Side-chain changes in an antibody Fv modelled against an Ancylomarina DUF386 protein

The target, a DUF386 domain-containing protein from Ancylomarina: MIIDKIENLNIYKNLSDRLAKGIEYINNSDFSKIDLGTYQIEGDDVFAMVQEYNTRKIEDCKLEGHSKYIDIQYLIAGEEHIGLTSKTNQELEVRNDEGDYAFYKGDSTLFKFDQAVFGIFFPDDLHMPCVGLNQISKVRKVVVKVRI

The starting Fv, with VH and VL each numbered sequentially: VH: EVQLVESGAEVKKPGASVKVSCKASGYTFTTYTIHWVRQAPGQRLEWMGWIEIFKNKIKYSQKFQDRVTITRDTSASTAYMELSSLRSEDTAIYYCARSLGFGSGSSGLSGGGALDYWGQGTLVTVSS VL: QSALTQPASVSGSPGQSITISCTGTSSDGVNIAAVSWFQQHPGKAPKLMLYDGSERASGVSSRFSGSKSGNTASLTISGLQAEDEADYYCSSFDFNLNWVFGGGTKLTVL

Folding the sequences together gives this model.
């Protein structure tokens, strides 16, 4: 998993051509002019989701992983905590191959996300987004999906 | 102004097929999912399936999966639902409705239950 | 049979508050925290009132509120008015992205 300052995002373009396209989308987009929804960047290989939601209590959040796509997550507005752990032997709770996600039981370490940082989550990087610790807050987020 | 405009009412005989169209306007068609929901006279709402427009990914209700086909034409901003082997119990109003497109994971499911705009409904009457 | 159970009918007088329940089961995998509520007047398409359990759709009065407790989501209508007389449906989805509607509740304003 990669968590870094947003100013350093361009360093990670060198990991693959598809990641570079996802990173360029984030850099070149004015998210104040982009509505909620799903947007093609390169067919099914690279696409973005612009989402808005309220954070939830940790017991209402799910630890998840993806097998076909890498996530690039950046908070456009608001803040959340994301629980993070490496995939090892966690009990599988739910699998949805069509949606490219699975939910797992397990502990995670909370990391605070806001406009200063981004995350890149690979298939072995389990993450539990949407966590609000002290208060519910509204989050606006872009998630770029990059096919392996 | 978001609109979903469905095709006109249809009268069919048992064993025939019907294809209902749902033309979207006022938003970017590929950024949303289209659901098909029917309602027989005096009955509850019944989900038939959805299509995620940009990926052309489709989920069918188990009840209808053998008889329903959902398609889209992105150049026409139109979704279609075709129901084959019609029976009298298929007499119903057929609605299309939009929701946010689904990504993967729990954050992608937020707002997904918000079927915020509905077509006016298409009455399909199946009689011998 | 529906994985979401609603009462068949509910009634109240103008100015009162009423609550409509929507009960799921944990065995069905239905996300009770993500329940949506729809209002349907006779001959009309359903209208989204609430989503994600408690978020009001655009233009919906603050008289409509949502909550959950355990496996039950609730729609509360305060200050009941004659135009609130309609059918009300709850809806949600499971982790496999199958949608389901409750059986509907007829609200009568006496």
């Amino acid at each position: 998993m990669i968590i870094d300052k947003i100013e350093n995002l361009n360093i990670y373009k060198n990991l693959s051509d598809r990641l570079a396209k996802g990173i360029e989308y984030i850099n070149n987009s004015d998210f104040s002019k982009i509505d909620l929804g799903t947007y093609q960047i390169e067919g099914d290989d690279v696409f973005a989701m612009v989402q808005e939601y309220n954070t939830r209590k940790i017991e209402d959040c799910k630890l998840e992983g993806h097998s076909k796509y890498i996530d690039i997550q950046y908070l456009i507005a608001g803040e959340e905590h994301i629980g993070l752990t490496s995939k090892t032997n966690q009990e599988l709770e739910v699998r949805n191959d069509e949606g490219d996600y699975a939910f797992y039981k397990g502990d995670s370490t909370l990391f605070k996300f806001d406009q200063a940082v981004f995350g890149i989550f690979f298939p072995d990087d389990l993450h539990m987004p949407c966590v609000g610790l002290n208060q519910i807050s509204k989050v606006r987020k872009v998630v770029v999906k990059v096919r392996i | 102004e978001v609109q979903l405009v469905e095709s006109g009412a249809e009268v069919k005989k048992p064993g025939a097929s019907v294809k209902v169209s749902c033309k979207a306007s006022g938003y970017t068609f590929t950024t949303y999912t289209i659901h098909w929901v029917r309602q027989a006279p005096g009955q509850r709402l019944e989900w038939m399936g959805w299509i995620e427009i940009f990926k052309n990914k489709i989920k069918y209700s188990q009840k209808f999966q053998d008889r329903v086909t959902i398609t889209r034409d992105t150049s026409a901003s139109t979704a279609y639902m075709e129901l084959s082997s019609l029976r009298s119990e298929d007499t119903a109003i057929y609605y299309c409705a939009r929701s946010l497109g689904f990504g993967s994971g729990s954050s992608g499911l937020s707002g997904g239950g918000a079927l915020d705009y509905w077509g006016q409904g298409t009455l399909v009457t199946v009689s011998s | 049979q529906s994985a979401l159970t609603q009462p068949a009918s509910v009634s109240g007088s103008p100015g009162q508050s009423i609550t409509i329940s929507c009960t799921g089961t944990s065995s069905d995998g239905v996300n009770i925290a993500a329940v949506s509520w729809f209002q349907q007047h006779p001959g009309k398409a359903p209208k989204l009132m609430l989503y994600d359990g408690s978020e009001r759709a655009s233009g919906v009065s603050s008289r409509f509120s949502g909550s959950k407790s355990g496996n039950t989501a609730s729609l509360t209508i305060s200050g009941l008015q004659a135009e609130d007389e309609a059918d009300y449906y709850c809806s949600s989805f499971d982790f496999n992205l199958n949608w389901v509607f409750g059986g509907g509740t007829k609200l009568t304003v006496l």

The structures and binding effects described here, however plausible, were computed rather than measured.

The first candidate combined VH p.Phe54Tyr/p.Ser104Arg. In CDR-H2, Phe54 lay against the target's strand residues Thr38, Gln40 and Phe47, while in CDR-H3, Ser104 hydrogen-bonded to target His66 and Lys145. Upon these changes, the complex was predicted to form less readily. Tyr54 kept its neighbours and bonded to the target's Gly43 backbone, and VH Lys55 gained a salt bridge with target Asp44. Arg104, however, lost the serine's bonds and rested against target Met49 and Lys145. Its positive charge may have suited the lysine poorly, though neither change could be blamed individually.

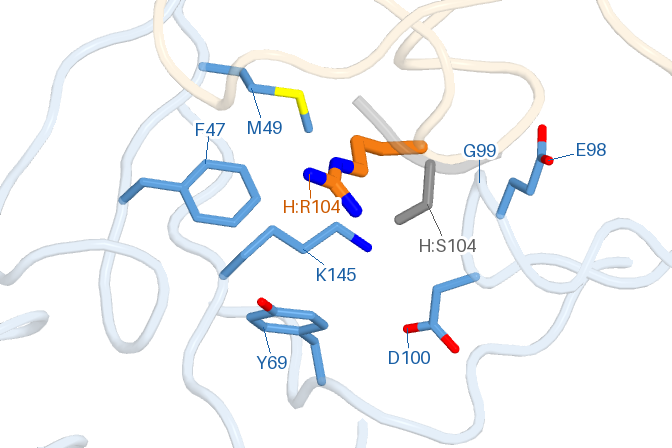
VH p.Ser104Arg near target Met49 and Lys145, with the old side chain gray, the new one orange and target residues blue. Here and below, any dashes link polar atoms that lie close in one sampled model; the discussion ignores those that don't recur across predictions.

Returning to the starting design, VH p.Ser104Thr added a methyl group to the same partner of target His66 and Lys145. Introduced into the binder, it gave a predicted affinity that was conserved. Thr104 retained the bond to Lys145 and exchanged His66 for contact with target Gly99 and Asp100, perhaps an even trade.

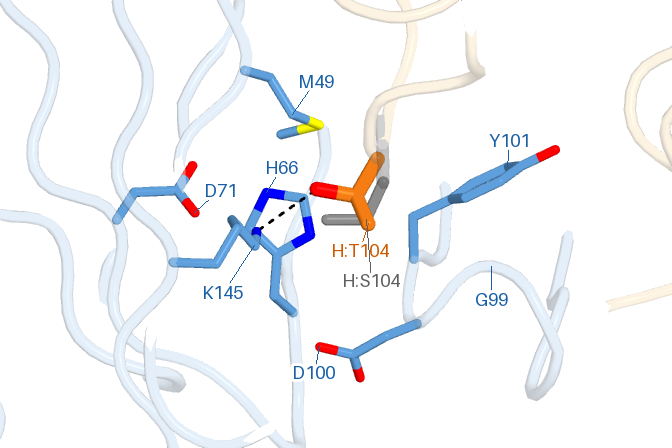
VH p.Ser104Thr among target His66, Gly99, Asp100 and Lys145.

Next door, VH p.Gly103Lys put a long, charged side chain on a residue that only grazed target Met49. Its modelled effect was to keep affinity about unchanged. Lys103 reached target Gln51, and VL Leu97 met target Tyr101, but VH Ser104 and Ser106 lost hydrogen bonds to target Lys145 and Glu64, respectively. Gains and losses may have cancelled.

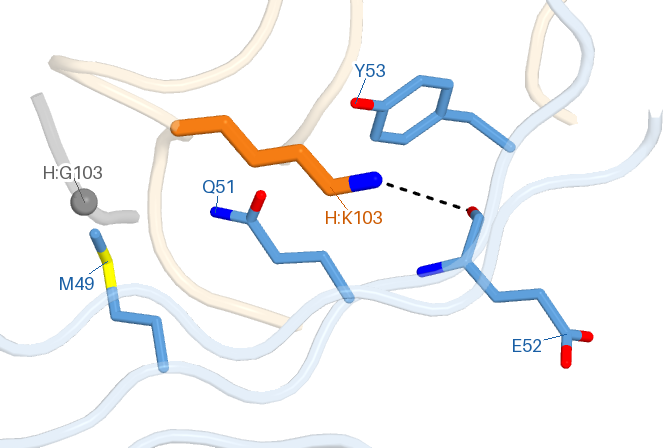
VH p.Gly103Lys beside target Met49, Gln51 and Tyr53.

In CDR-H1, VH p.Thr30Ser trimmed a residue in faint contact with target Thr38. Compared with the best design so far, this candidate was judged equivalent in predicted binding. Ser30 was just as peripheral, suggesting that the missing methyl group had contributed little.

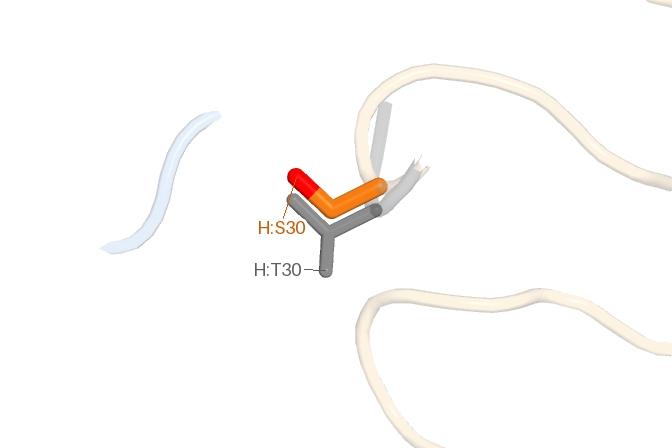
VH p.Thr30Ser, with no target residue close enough to be drawn.

VH p.Ser106Arg replaced a CDR-H3 serine that hydrogen-bonded to target Glu64 through both backbone and side chain. The change was predicted to leave binding essentially as it was. Arg106 gave up those bonds and settled against target Tyr53, Pro129 and Cys130. VL Ala33 gained a backbone bond to target Arg56, and VL Leu97 met target Tyr101. The lost bonds and the new arginine's proximity to the like-charged Arg56 plausibly offset these additions.

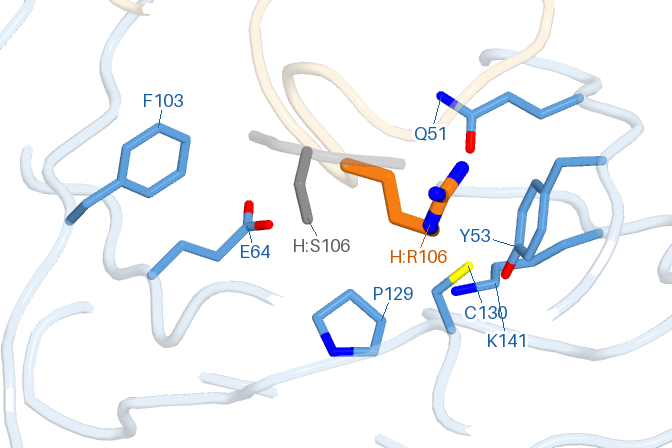
VH p.Ser106Arg among target Tyr53, Glu64, Pro129 and Cys130.

VH p.Ser104His placed an imidazole ring where serine bonded to target His66 and Lys145. With this change, the modelled complex formed about as readily as before. His104 made neither bond and leaned instead on target Phe47 and Met49. Either nonpolar contact compensated, or the serine's bonds had been worth little.

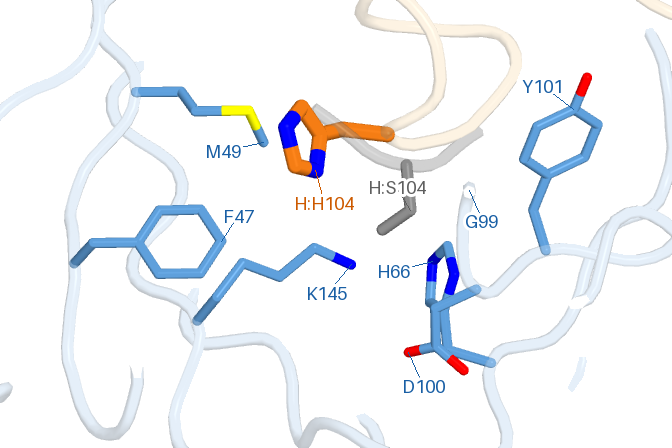
VH p.Ser104His near target Phe47, Met49, His66 and Lys145.

Further along CDR-H3, VH p.Ser110Gly removed a side chain that rested on target Tyr53. The resulting candidate had much the same computed affinity. Gly110 merely brushed target Arg56, so the small contact with the tyrosine appeared dispensable.

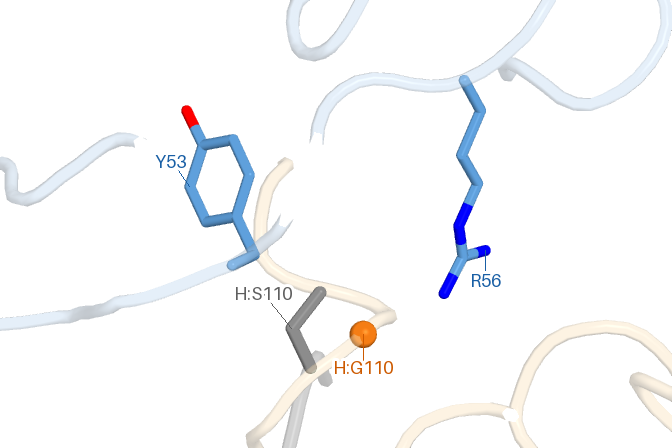
VH p.Ser110Gly near target Tyr53 and Arg56.

VH p.Phe54Glu substituted a carboxylate for the ring lying across target Thr38, Gln40 and Phe47. Its predicted effect was to lower affinity. The candidate could not be placed reliably on the target, leaving its contacts unknown. A reasonable inference was that this uncharged patch suited a nonpolar ring better than an acid that is costly to strip of water.

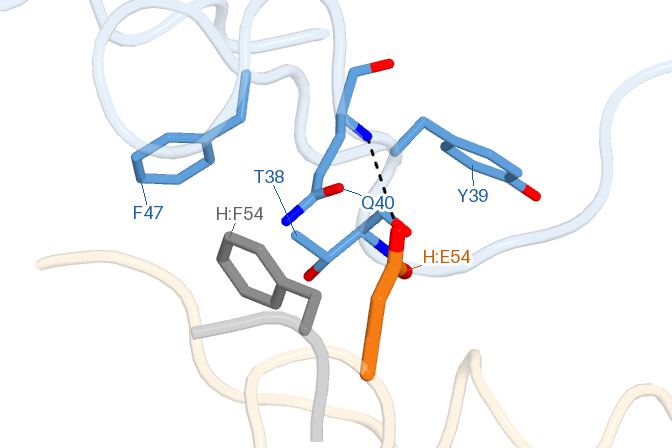
VH p.Phe54Glu with target Thr38, Tyr39, Gln40 and Phe47.

The next candidate spanned both chains, with VH p.Lys55Ile/VL p.Glu55Ser. The lysine lay against target Phe47, and the CDR-L2 glutamate hydrogen-bonded to target Asn54. Set against the best design so far, still the starting one, its predicted binding was judged comparable. Ile55 left Phe47 and only skimmed target Asp44. Ser55 preserved the bond to Asn54, and VL Asp52 added one to that residue's backbone, possibly balancing the loss.

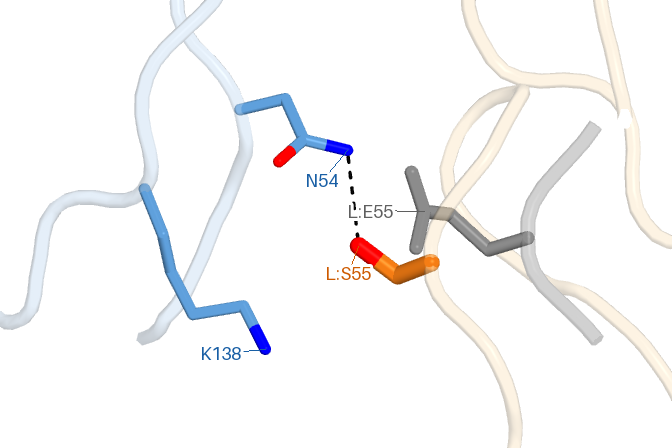
VL p.Glu55Ser beside target Asn54 and Lys138.

VH p.Tyr32Arg altered a CDR-H1 tyrosine that made only glancing contact with target Leu36. The change was predicted to strengthen binding greatly. Arg32 formed a salt bridge with target Asp35 and a hydrogen bond to the Leu36 backbone. A guanidinium group offers both positive charge and hydrogen-bond donors, which probably matched this loop well enough to outweigh the contacts lost between VH Thr31 and target Gly37 and between VL Phe95 and target Lys62. This candidate became the best design so far.

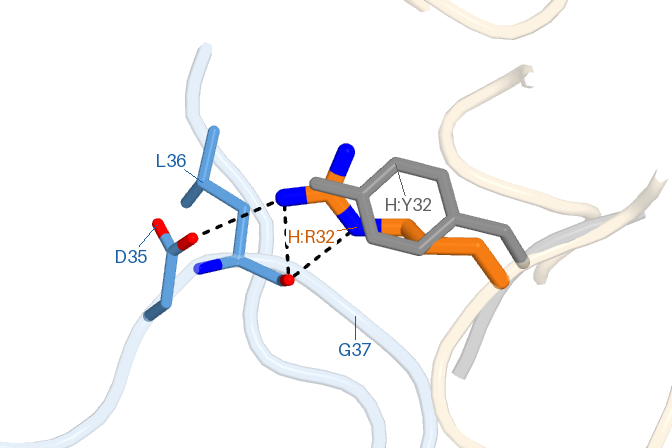
VH p.Tyr32Arg beside target Asp35, Leu36 and Gly37.

On that background, VH p.Leu109Phe enlarged a CDR-H3 residue that lightly touched target Tyr101. Upon this change, the complex was expected to form about as readily. Phe109 lay against target Tyr101 and Phe103, but the contacts did not explain why this aromatic grouping brought no gain. Leucine was retained.

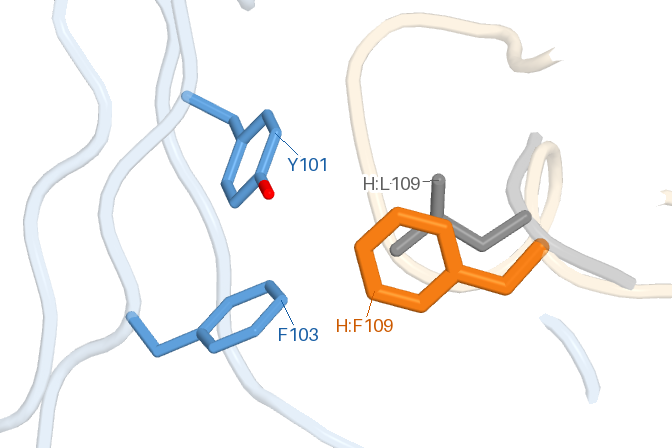
VH p.Leu109Phe with target Tyr101 and Phe103.

VL p.Ala57Pro/p.Phe95Tyr changed both CDR-L2 and CDR-L3. Ala57 had no consistent partner, whereas Phe95 rested on target Val94 and bonded through its backbone to target Asn96 and Tyr101. Introduced together, the changes gave an improved predicted affinity. Tyr95 kept those interactions and added contact with target Phe103, while Pro57 still had no steady partner. Closer aromatic packing or a loop stiffened by proline could have helped, but neither change was tested alone. Both were carried forward.

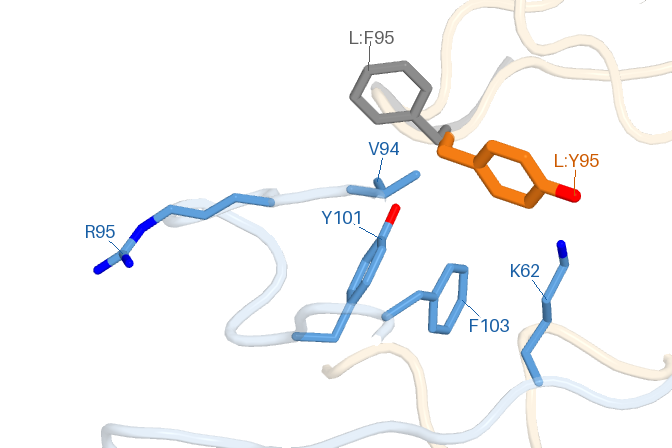
VL p.Phe95Tyr among target Val94, Tyr101 and Phe103.

VL p.Glu55Tyr brought a ring to the position that touched and hydrogen-bonded to target Asn54. In the model, this kept affinity roughly level. Tyr55 spread over target Glu52, Tyr53, Asn54 and Lys138, with its hydrogen bond now going to Glu52. Framework residue VL Lys68 drew against target Asp60, while VH Ser107 lost contact with target Tyr53. As with serine here, a polar bond survived, and the broader footprint apparently added little overall. The change was not kept.

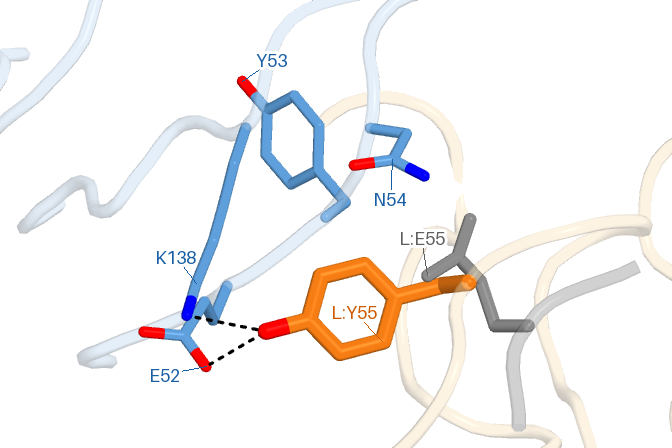
VL p.Glu55Tyr with target Glu52, Tyr53, Asn54 and Lys138.

VH p.Phe54Tyr/VL p.Leu97Val revisited the ring on target Thr38, Gln40 and Phe47 and shortened a CDR-L3 leucine that grazed target Asn96 and Tyr101. Relative to the best design so far, predicted binding was judged worse. Val97 remained marginal, while Tyr54 kept Thr38 and Gln40 but lost Phe47. Both candidates bearing Tyr54 had fared worse, hinting that added polarity was unwelcome there. Each carried a second change, however, and the earlier one had kept its Phe47 contact.

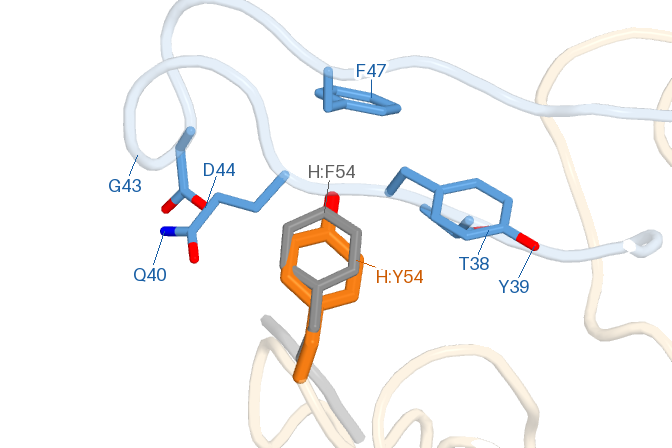
VH p.Phe54Tyr near target Thr38, Gln40 and Phe47.

VH p.Ser104Glu introduced an acid at a serine that by then only brushed target Phe47, Met49, His66, Gly99 and Lys145. The change was predicted to weaken binding. Glu104 touched Gly99 and formed a salt bridge with Lys145, but also approached the negatively charged target Asp71. VH Ser107 lost a hydrogen bond to target Gln51, and VH Ser110 lost contact with target Tyr53. With both charges nearby, this site seemed to suit neutral residues, consistent with the earlier threonine, histidine and arginine candidates.

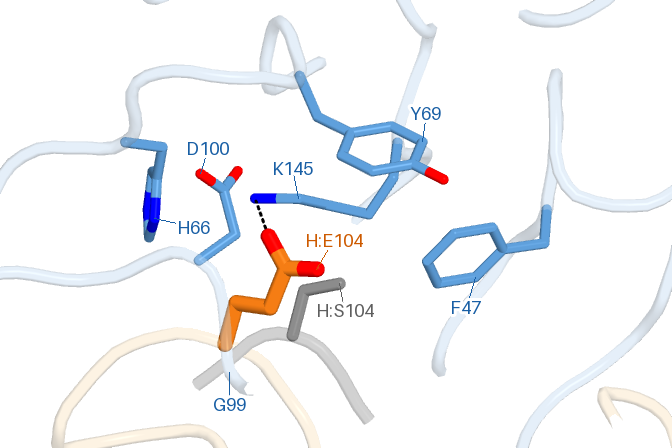
VH p.Ser104Glu among target His66, Gly99, Asp100 and Lys145.

VH p.Ala114Tyr enlarged a residue near the end of CDR-H3 that had no lasting contact with the target. Upon this change, the complex was predicted to form more readily. Tyr114 just reached target Leu36, and VL Asp52 lost a salt bridge with target Arg56. These contacts did not explain the gain, though the ring might have supported the shape of CDR-H3. The change was kept.

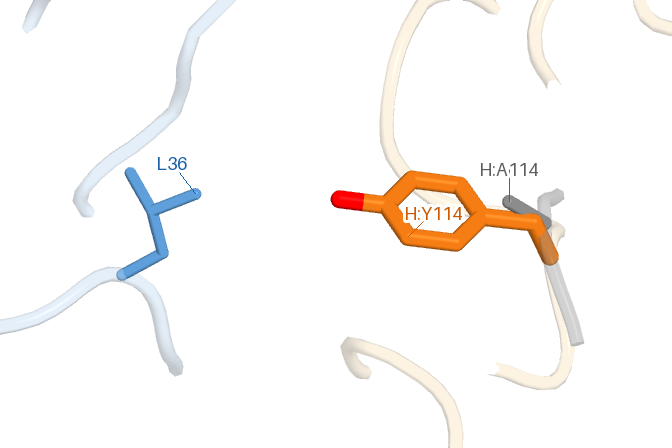
VH p.Ala114Tyr near target Leu36.

The best design overall carried VH p.Tyr32Arg/p.Ala114Tyr and VL p.Ala57Pro/p.Phe95Tyr. It had a confidently modelled interface and was predicted to bind far better than the starting Fv.

Its sequence was: VH: EVQLVESGAEVKKPGASVKVSCKASGYTFTTRTIHWVRQAPGQRLEWMGWIEIFKNKIKYSQKFQDRVTITRDTSASTAYMELSSLRSEDTAIYYCARSLGFGSGSSGLSGGGYLDYWGQGTLVTVSS VL: QSALTQPASVSGSPGQSITISCTGTSSDGVNIAAVSWFQQHPGKAPKLMLYDGSERPSGVSSRFSGSKSGNTASLTISGLQAEDEADYYCSSFDYNLNWVFGGGTKLTVL

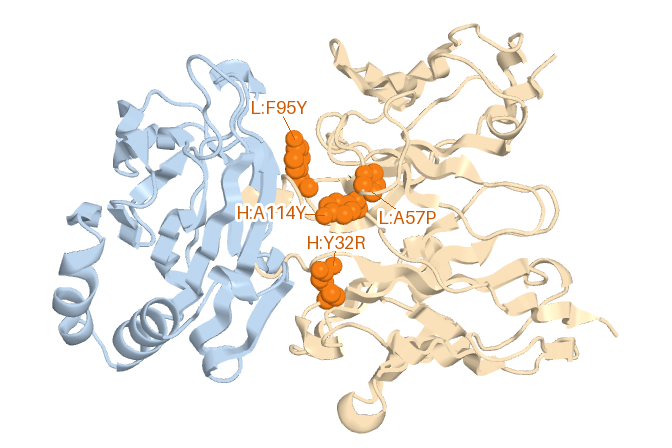
The whole final complex, with the target pale blue, the binder pale orange and side chains that differ from the start as orange spheres.

For this target, the predictions most clearly favored arginine at VH 32, pairing with target Asp35 and the Leu36 backbone. They also favored phenylalanine at VH 54, across target Thr38, Gln40 and Phe47, and tyrosine at VH 114, for uncertain reasons. Tyrosine at VL 95, lying against target Val94 and Phe103 with backbone bonds to Asn96 and Tyr101, was favored in combination with VL Pro57.

Other anchors were never varied, so their worth remained untested: VH Thr31 bonded backbone to backbone with target Thr38, VH Lys57 bonded to the target's Glu98 backbone, and VL Lys68 paired with target Asp60. Leucine sufficed at VH 109 beside target Tyr101 and Phe103, VL 55 accepted varied hydrogen-bonding side chains, and VH 30, 103, 106 and 110 tolerated the changes tried.

The predictions argued against glutamate at VH 54 and 104 and, less certainly, against tyrosine at the former and arginine at the latter, where serine, threonine or histidine served equally. Extra contacts alone often brought no predicted gain, and a salt bridge appeared most useful where its charge suited the surrounding target residues as well as its immediate partner.